The starting design is a helical minibinder of 73 residues that lays its first and third helices against the strands of a Listeria protein, the two component regulator three Y domain-containing protein. All structures and outcomes here are computed, and none has been checked by experiment.

Target sequence: MKKRTKKKVEKLTELIQSVEVSLKGDFLQTKCQLSIRESKSNYSFAYYVYKTGKTEAIAKSTYTDQDTHKVKLTEGGEYRVKVFVMQNDNQEVKTRTSLPIRKTQIVDI

Starting binder sequence: SENEEKIQRLFNQGNRLLRQGNFEEAERLLRQLMEMAQQEQGGEQQRDIMDMIDFFRDQMQFYQEEAERRRRA

Predicted structure:
Amino acid sequence: MKKRTKKKVEKLTELIQSVEVSLKGDFLQTKCQLSIRESKSNYSFAYYVYKTGKTEAIAKSTYTDQDTHKVKLTEGGEYRVKVFVMQNDNQEVKTRTSLPIRKTQIVDI
Amino acid sequence: SENEEKIQRLFNQGNRLLRQGNFEEAERLLRQLMEMAQQEQGGEQQRDIMDMIDFFRDQMQFYQEEAERRRRA
Repeated sequence: MKKRTKKKVEKLTELIQSVEVSLKGDFLQTKCQLSIRESKSNYSFAYYVYKTGKTEAIAKSTYTDQDTHKVKLTEGGEYRVKVFVMQNDNQEVKTRTSLPIRKTQIVDI
Repeated sequence: SENEEKIQRLFNQGNRLLRQGNFEEAERLLRQLMEMAQQEQGGEQQRDIMDMIDFFRDQMQFYQEEAERRRRA
């Protein structure tokens, strides 16, 4: 069988295993899971939060060493989080977007 | 896909240009990404490219401001 050099390329494109979002009260919490086995200290994370129906992110972070993010949501609606993961030694960036999550906002009955 | 790989390569090339302070070429790359987004017929891929463009603009502004600060220091 021929060796598959494409296997290395596909592993590099799969750096971000998952972007998991959850709500705790009004706070949208995000966890970025990497598929690497080495220390996470070689990576930096930025989080952009989008609300369905808006073109601009409602929250933007700079790069930090945190594989988690937390932001308070003030409106009901559907949200998604796009994570930008930078490898610190070569500054290559990969990105992945969470599944959407819906925040319910109770209005007067 | 091949198109997703091309978009990823352009995005990373743009980030390298920003770090090098080559903002003229970085802007050309941004316009190329915008043209690729317009060629998509909507949906998830177009939104994904637009989100990357949003991030790229913020990074460009950050690096331009850093370059200006260094000139004044």

On binder helix 1, F11 rests on target F84 and V93, while Q8, N12, R16 and R19 make polar contacts along target Q91 to V93. On helix 3, F55 sits among the target's aromatic Y48, Y63 and F84, and M52 touches target T95. Around them, binder D48, D51, D54 and D58 pair with the target's basic K82, R80 and K60. Each variant is made from, and compared with, the best design so far, called the parent.

F11V, in helix 1, lowers predicted affinity. The phenylalanine ring lies against target F84 and V93, whereas valine, apparently too short, keeps no lasting contact. Binder Q8 now touches target K94, but the salt bridge from binder R16 to target E92 is lost.

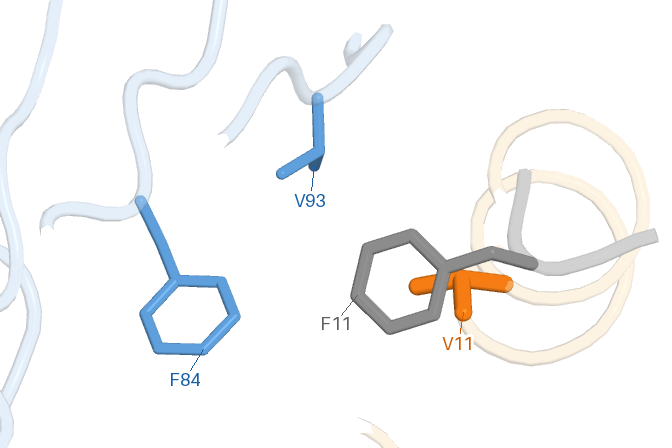
F11V beside target F84 and V93, with the old side chain gray, the new one orange and target residues blue. Here and below, any dashes link polar atoms that lie close in one sampled model; the description keeps to bonds found in a majority of the models.

With F55E, in helix 3, predicted affinity is far lower. The ring that meets target Y48, Y63 and F84 gives way to a carboxylate, and the binder can no longer be placed reliably. Burying a charge in this aromatic patch is probably costly.

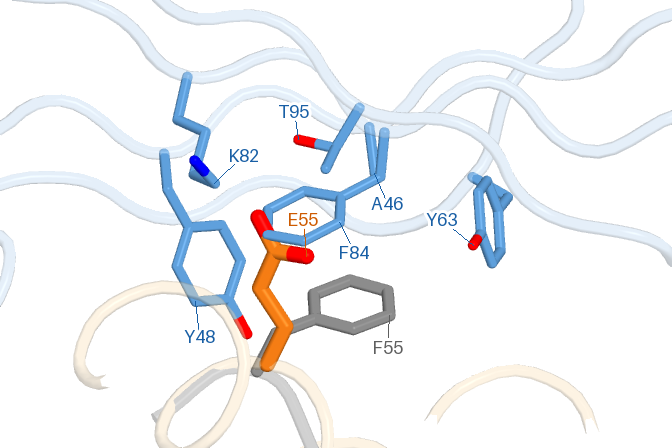
F55E laid onto the parent's pose, with target A46, Y48, Y63, K82, F84 and T95.

Q59K gives much lower predicted affinity. The glutamine, on helix 3, only grazes target Y63, while lysine lies against it. Binder D58 stops packing against target Y48, and binder D54 is no longer near the like charge of target E56. These small changes do not explain so large a drop.

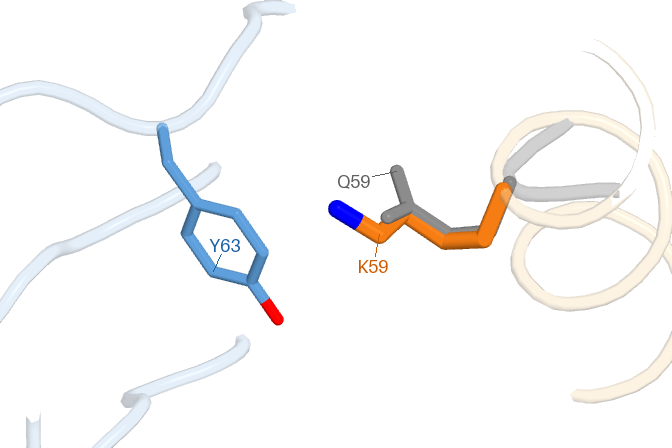
Q59K next to target Y63.

For F55V, predicted affinity falls steeply. Valine still reaches target Y48, Y63 and F84 and adds a backbone hydrogen bond to Y48, but the binder shifts. Its N15 gains contact with target M86 and Q91, while its F11 leaves target F84 and V93 and its N12 loses the hydrogen bond to the V93 backbone. Seating the smaller side chain seems to displace helix 1.

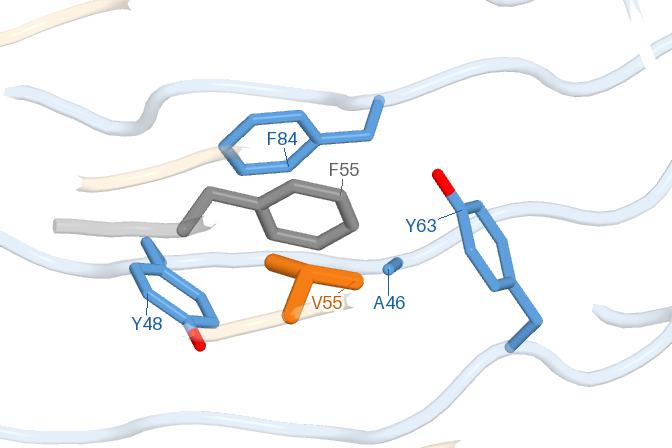
F55V among target A46, Y48, Y63 and F84.

The combination N15D/D48T/D51N/F55M has far lower predicted affinity. The binder adopts another pose, in which M55 meets target Y50 and T97 instead of the original aromatic patch. Binder positions 48 and 51 lose their salt bridges, although N51 hydrogen-bonds to target Y50 and K82. On helix 1, the new D15 pairs with target R80 but lies near the like charge of target E78. No single substitution can be blamed.

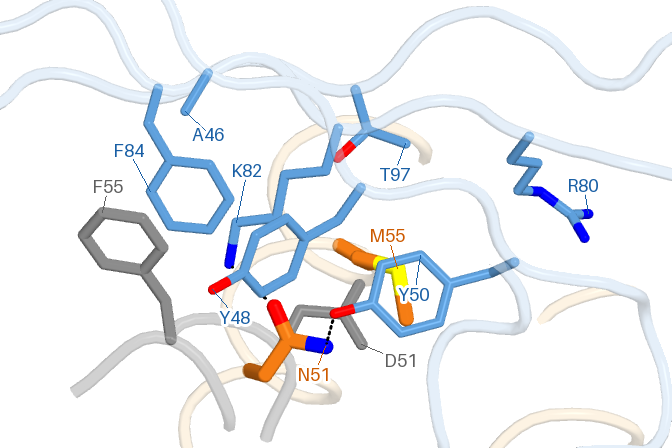
D51N and F55M with target residues including Y48, Y50, R80, K82 and T97.

Predicted affinity is lower with F55I. Like valine, isoleucine keeps the aromatic partners and makes a backbone hydrogen bond to target Y48, and again the pose moves. Binder F11 comes off target F84 and V93, and binder Q8 loses its bond to the V93 backbone. Hydrophobicity alone appears unable to replace the ring's size and flat shape.

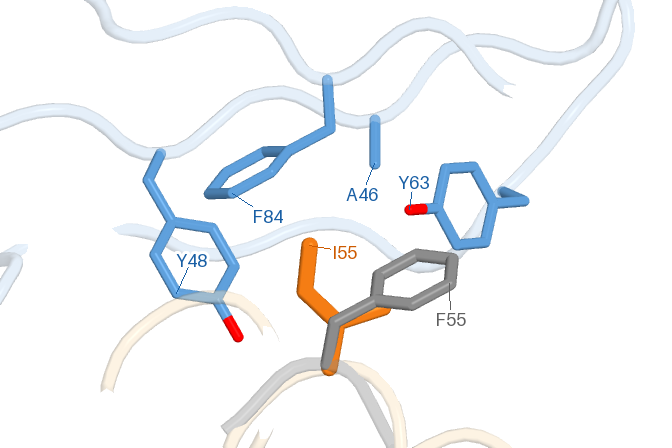
F55I, with the parent laid onto the new pose, beside target A46, Y48, Y63 and F84.

D48Y/D54M sharply lowers predicted affinity. In the parent, D48 pairs with target K82, and D54 pairs with target K60 and hydrogen-bonds to target Y50. With both helix 3 acids replaced by bulkier neutral residues, no dependable binding mode emerges. Lost charge pairing, crowding or both may be responsible.

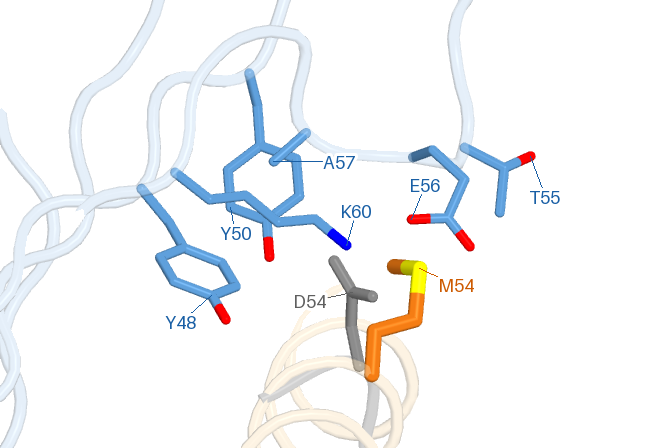
D54M with target Y48, Y50, T55, E56, A57 and K60.

D51Q raises predicted affinity, and this variant becomes the parent. Glutamine keeps the aspartate's packing against target Y50 and K82 but gives up the salt bridge to target R80, which binder R47 also stops touching. That bridge thus seems dispensable. The longer side chain may fit better, though the contacts do not settle the cause.

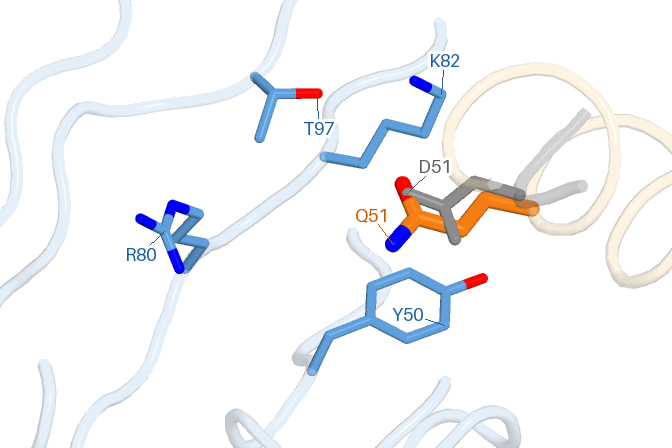
D51Q with target Y50, R80, K82 and T97.

F11Y/R47D/D48N/F55Q leaves predicted affinity far below the new parent's, and its placement on the target is uncertain. Binder R47 has no stable contact to lose, but the other substitutions alter both interface phenylalanines and remove a charge paired with target K82. Losing the F55 ring from target A46, Y48, Y63 and F84 plausibly contributes, given the single substitutions there.

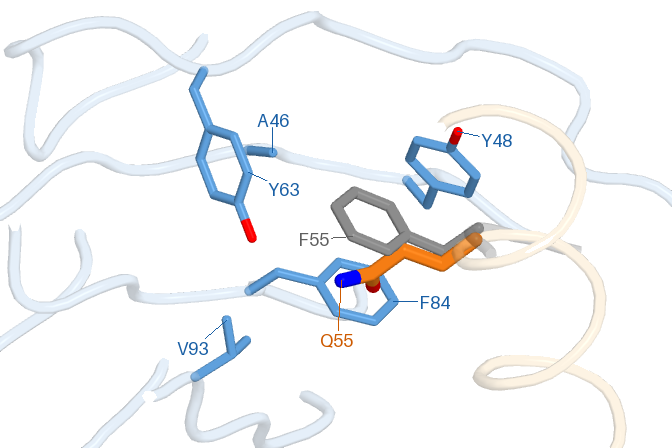
F55Q laid onto the parent's pose, with target A46, Y48, Y63, F84 and V93.

With N12L/Q51V, predicted affinity is much lower, and no pose is well defined. Leucine cannot make the side-chain hydrogen bonds that N12 forms with target E92 and the V93 backbone. Valine is shorter and more branched than the glutamine lying along target Y50 and K82. Either change could account for the result.

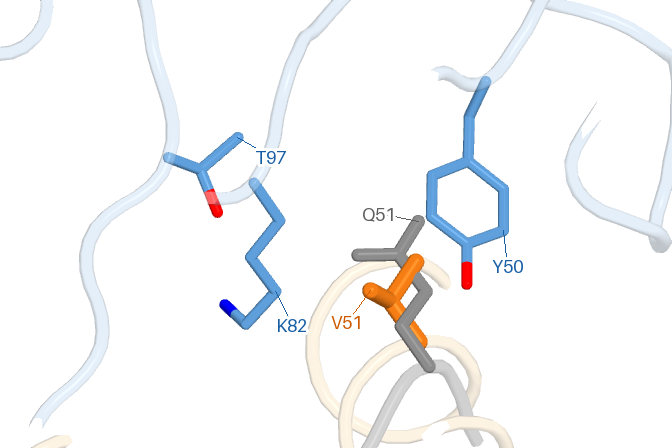
Q51V beside target Y50, K82 and T97.

Q51E/D54E gives higher predicted affinity, and both substitutions are carried forward. Binder E51 retains the glutamine's packing and adds salt bridges to target R80 and K82, and binder R47 touches R80 again. Binder E54 keeps the aspartate's bonds to target Y50 and K60, and now also lies against target Y48, E56 and K60 and hydrogen-bonds to the backbone of target A57. Its extra methylene plausibly supplies the reach, although the like charge of target E56 remains close and neither substitution is tested alone here.

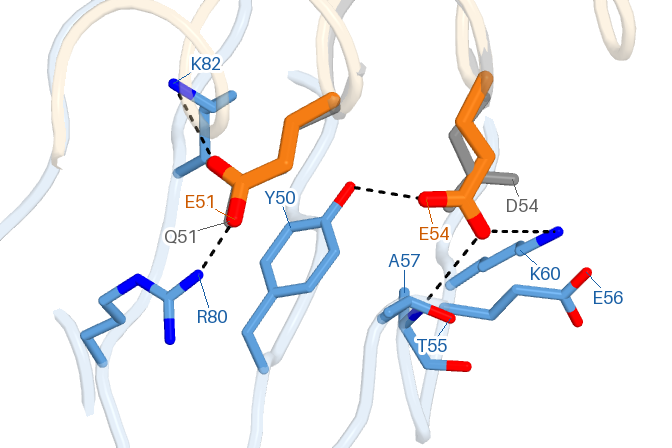
Q51E and D54E with target Y50, T55, E56, A57, K60, R80 and K82.

For Q8F/F11N/R47S/F55V, predicted affinity is far lower, and the binder finds no convincing position. The substitutions remove the Q8 amide that bonds to the backbone of target V93, the arginine beside target R80, and both rings that meet target F84. The result agrees with the earlier losses at binder positions 11 and 55, without separating their effects.

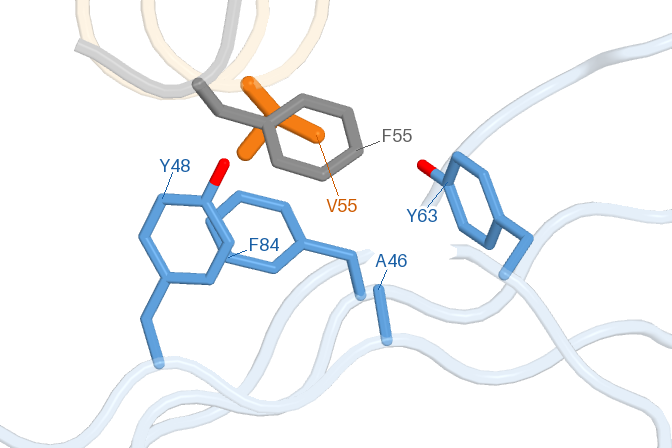
F55V with target A46, Y48, Y63 and F84.

M52Q/F55I also lowers predicted affinity greatly, leaving the pose unresolved. A polar amide replaces the methionine on target T95, and the ring is withdrawn from the aromatic patch. Since F55I alone is unfavorable in an earlier parent, this variant says little about glutamine at binder position 52.

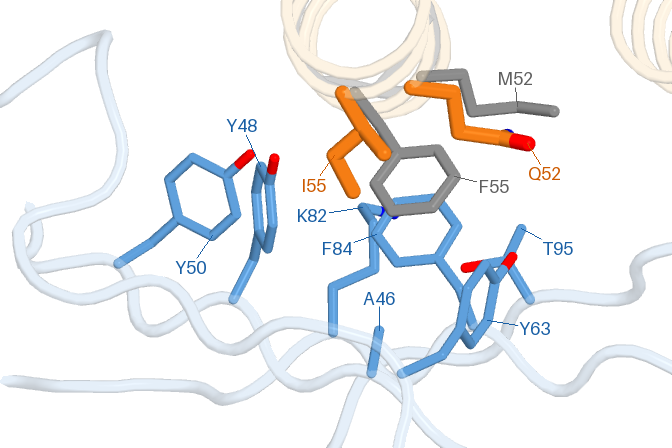
M52Q and F55I laid onto the parent's pose, with target residues including Y48, Y63, F84 and T95.

Predicted affinity rises with L10T/L29K/Q38R/M52N, which becomes the parent. Binder position 10, in helix 1, and positions 29 and 38, in helix 2, make no persistent target contact before or after. At position 52, methionine's packing on target T95 is exchanged for an asparagine hydrogen bond to target K82. The backbone of binder D48 also bonds to that lysine, and binder N12 and R19 gain packing against target V93 and M86, respectively. M52N is the only substitution in direct contact, but the others could act through the helical bundle, so the credit belongs to the set.

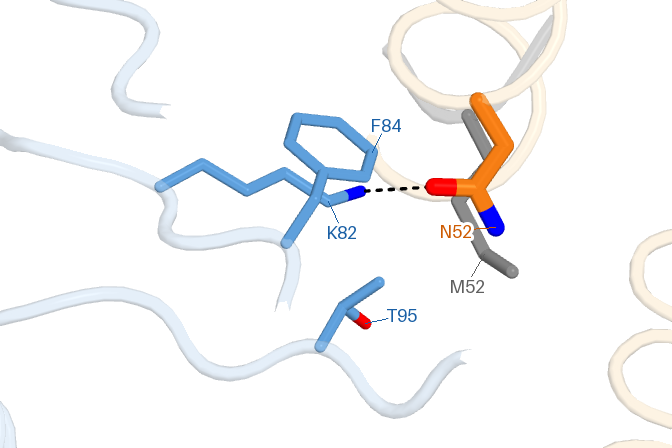
M52N with target K82, F84 and T95.

E51Q leaves predicted affinity essentially unchanged, and the parent keeps its glutamate. Glutamine still lies against target Y50 and K82 but lacks the salt bridges to target R80 and K82. Binder R47 also leaves R80, and relief of that like-charge contact may offset the loss. Together with D51Q, this suggests that length and packing matter more than charge at position 51.

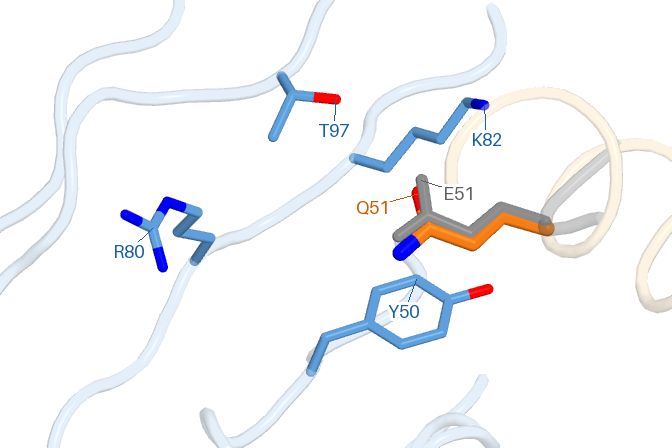
E51Q with target Y50, R80, K82 and T97.

With R16K, in helix 1, predicted affinity is about the same, and the substitution is not kept. Lysine preserves the salt bridge to target E92 and adds packing against target Q91 and E92. Either positive side chain seems to serve.

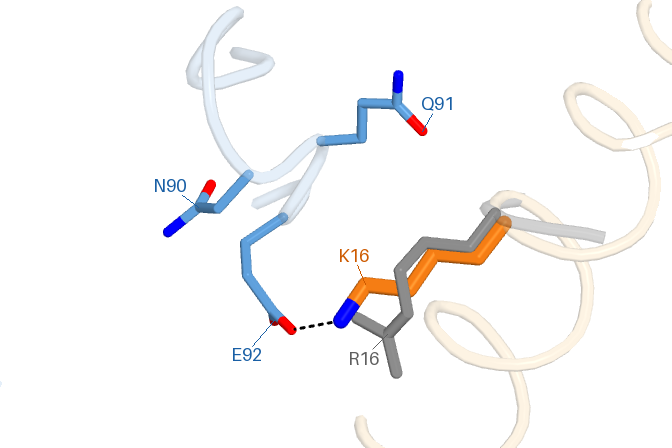
R16K beside target N90, Q91 and E92.

The best design overall carries L10T/L29K/Q38R/D51E/M52N/D54E. Its predicted affinity is far higher than that of the starting design, and its interface is modelled with confidence.

Final binder sequence: SENEEKIQRTFNQGNRLLRQGNFEEAERKLRQLMEMARQEQGGEQQRDIMENIEFFRDQMQFYQEEAERRRRA

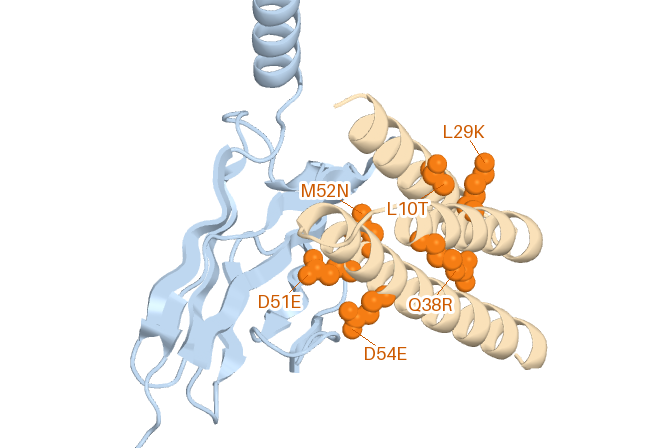
The final complex, with the target pale blue, the binder pale orange and side chains that differ from the start as orange spheres.

The predictions favor a binder with phenylalanine at position 55, against target A46, Y48, Y63 and F84, and at position 11, against target F84 and V93. Along helix 3 they favor polar partners for the target's lysines and tyrosines: binder D48 and N52 at target K82, glutamate or glutamine at binder position 51 along target Y50 and K82, and binder E54 and D58 around target Y48 and K60. Support for binder D48, N52 and E54 comes from combined substitutions, and D58 is never varied. On helix 1, the favored design keeps N12 for hydrogen bonds to target E92 and V93, with arginine or lysine at position 16 facing E92.

The changes to avoid, by these predictions, are smaller or non-aromatic residues in place of either phenylalanine, lysine at binder position 59, and paired hydrophobic replacements of the polar residues at binder positions 48 and 54 or 12 and 51.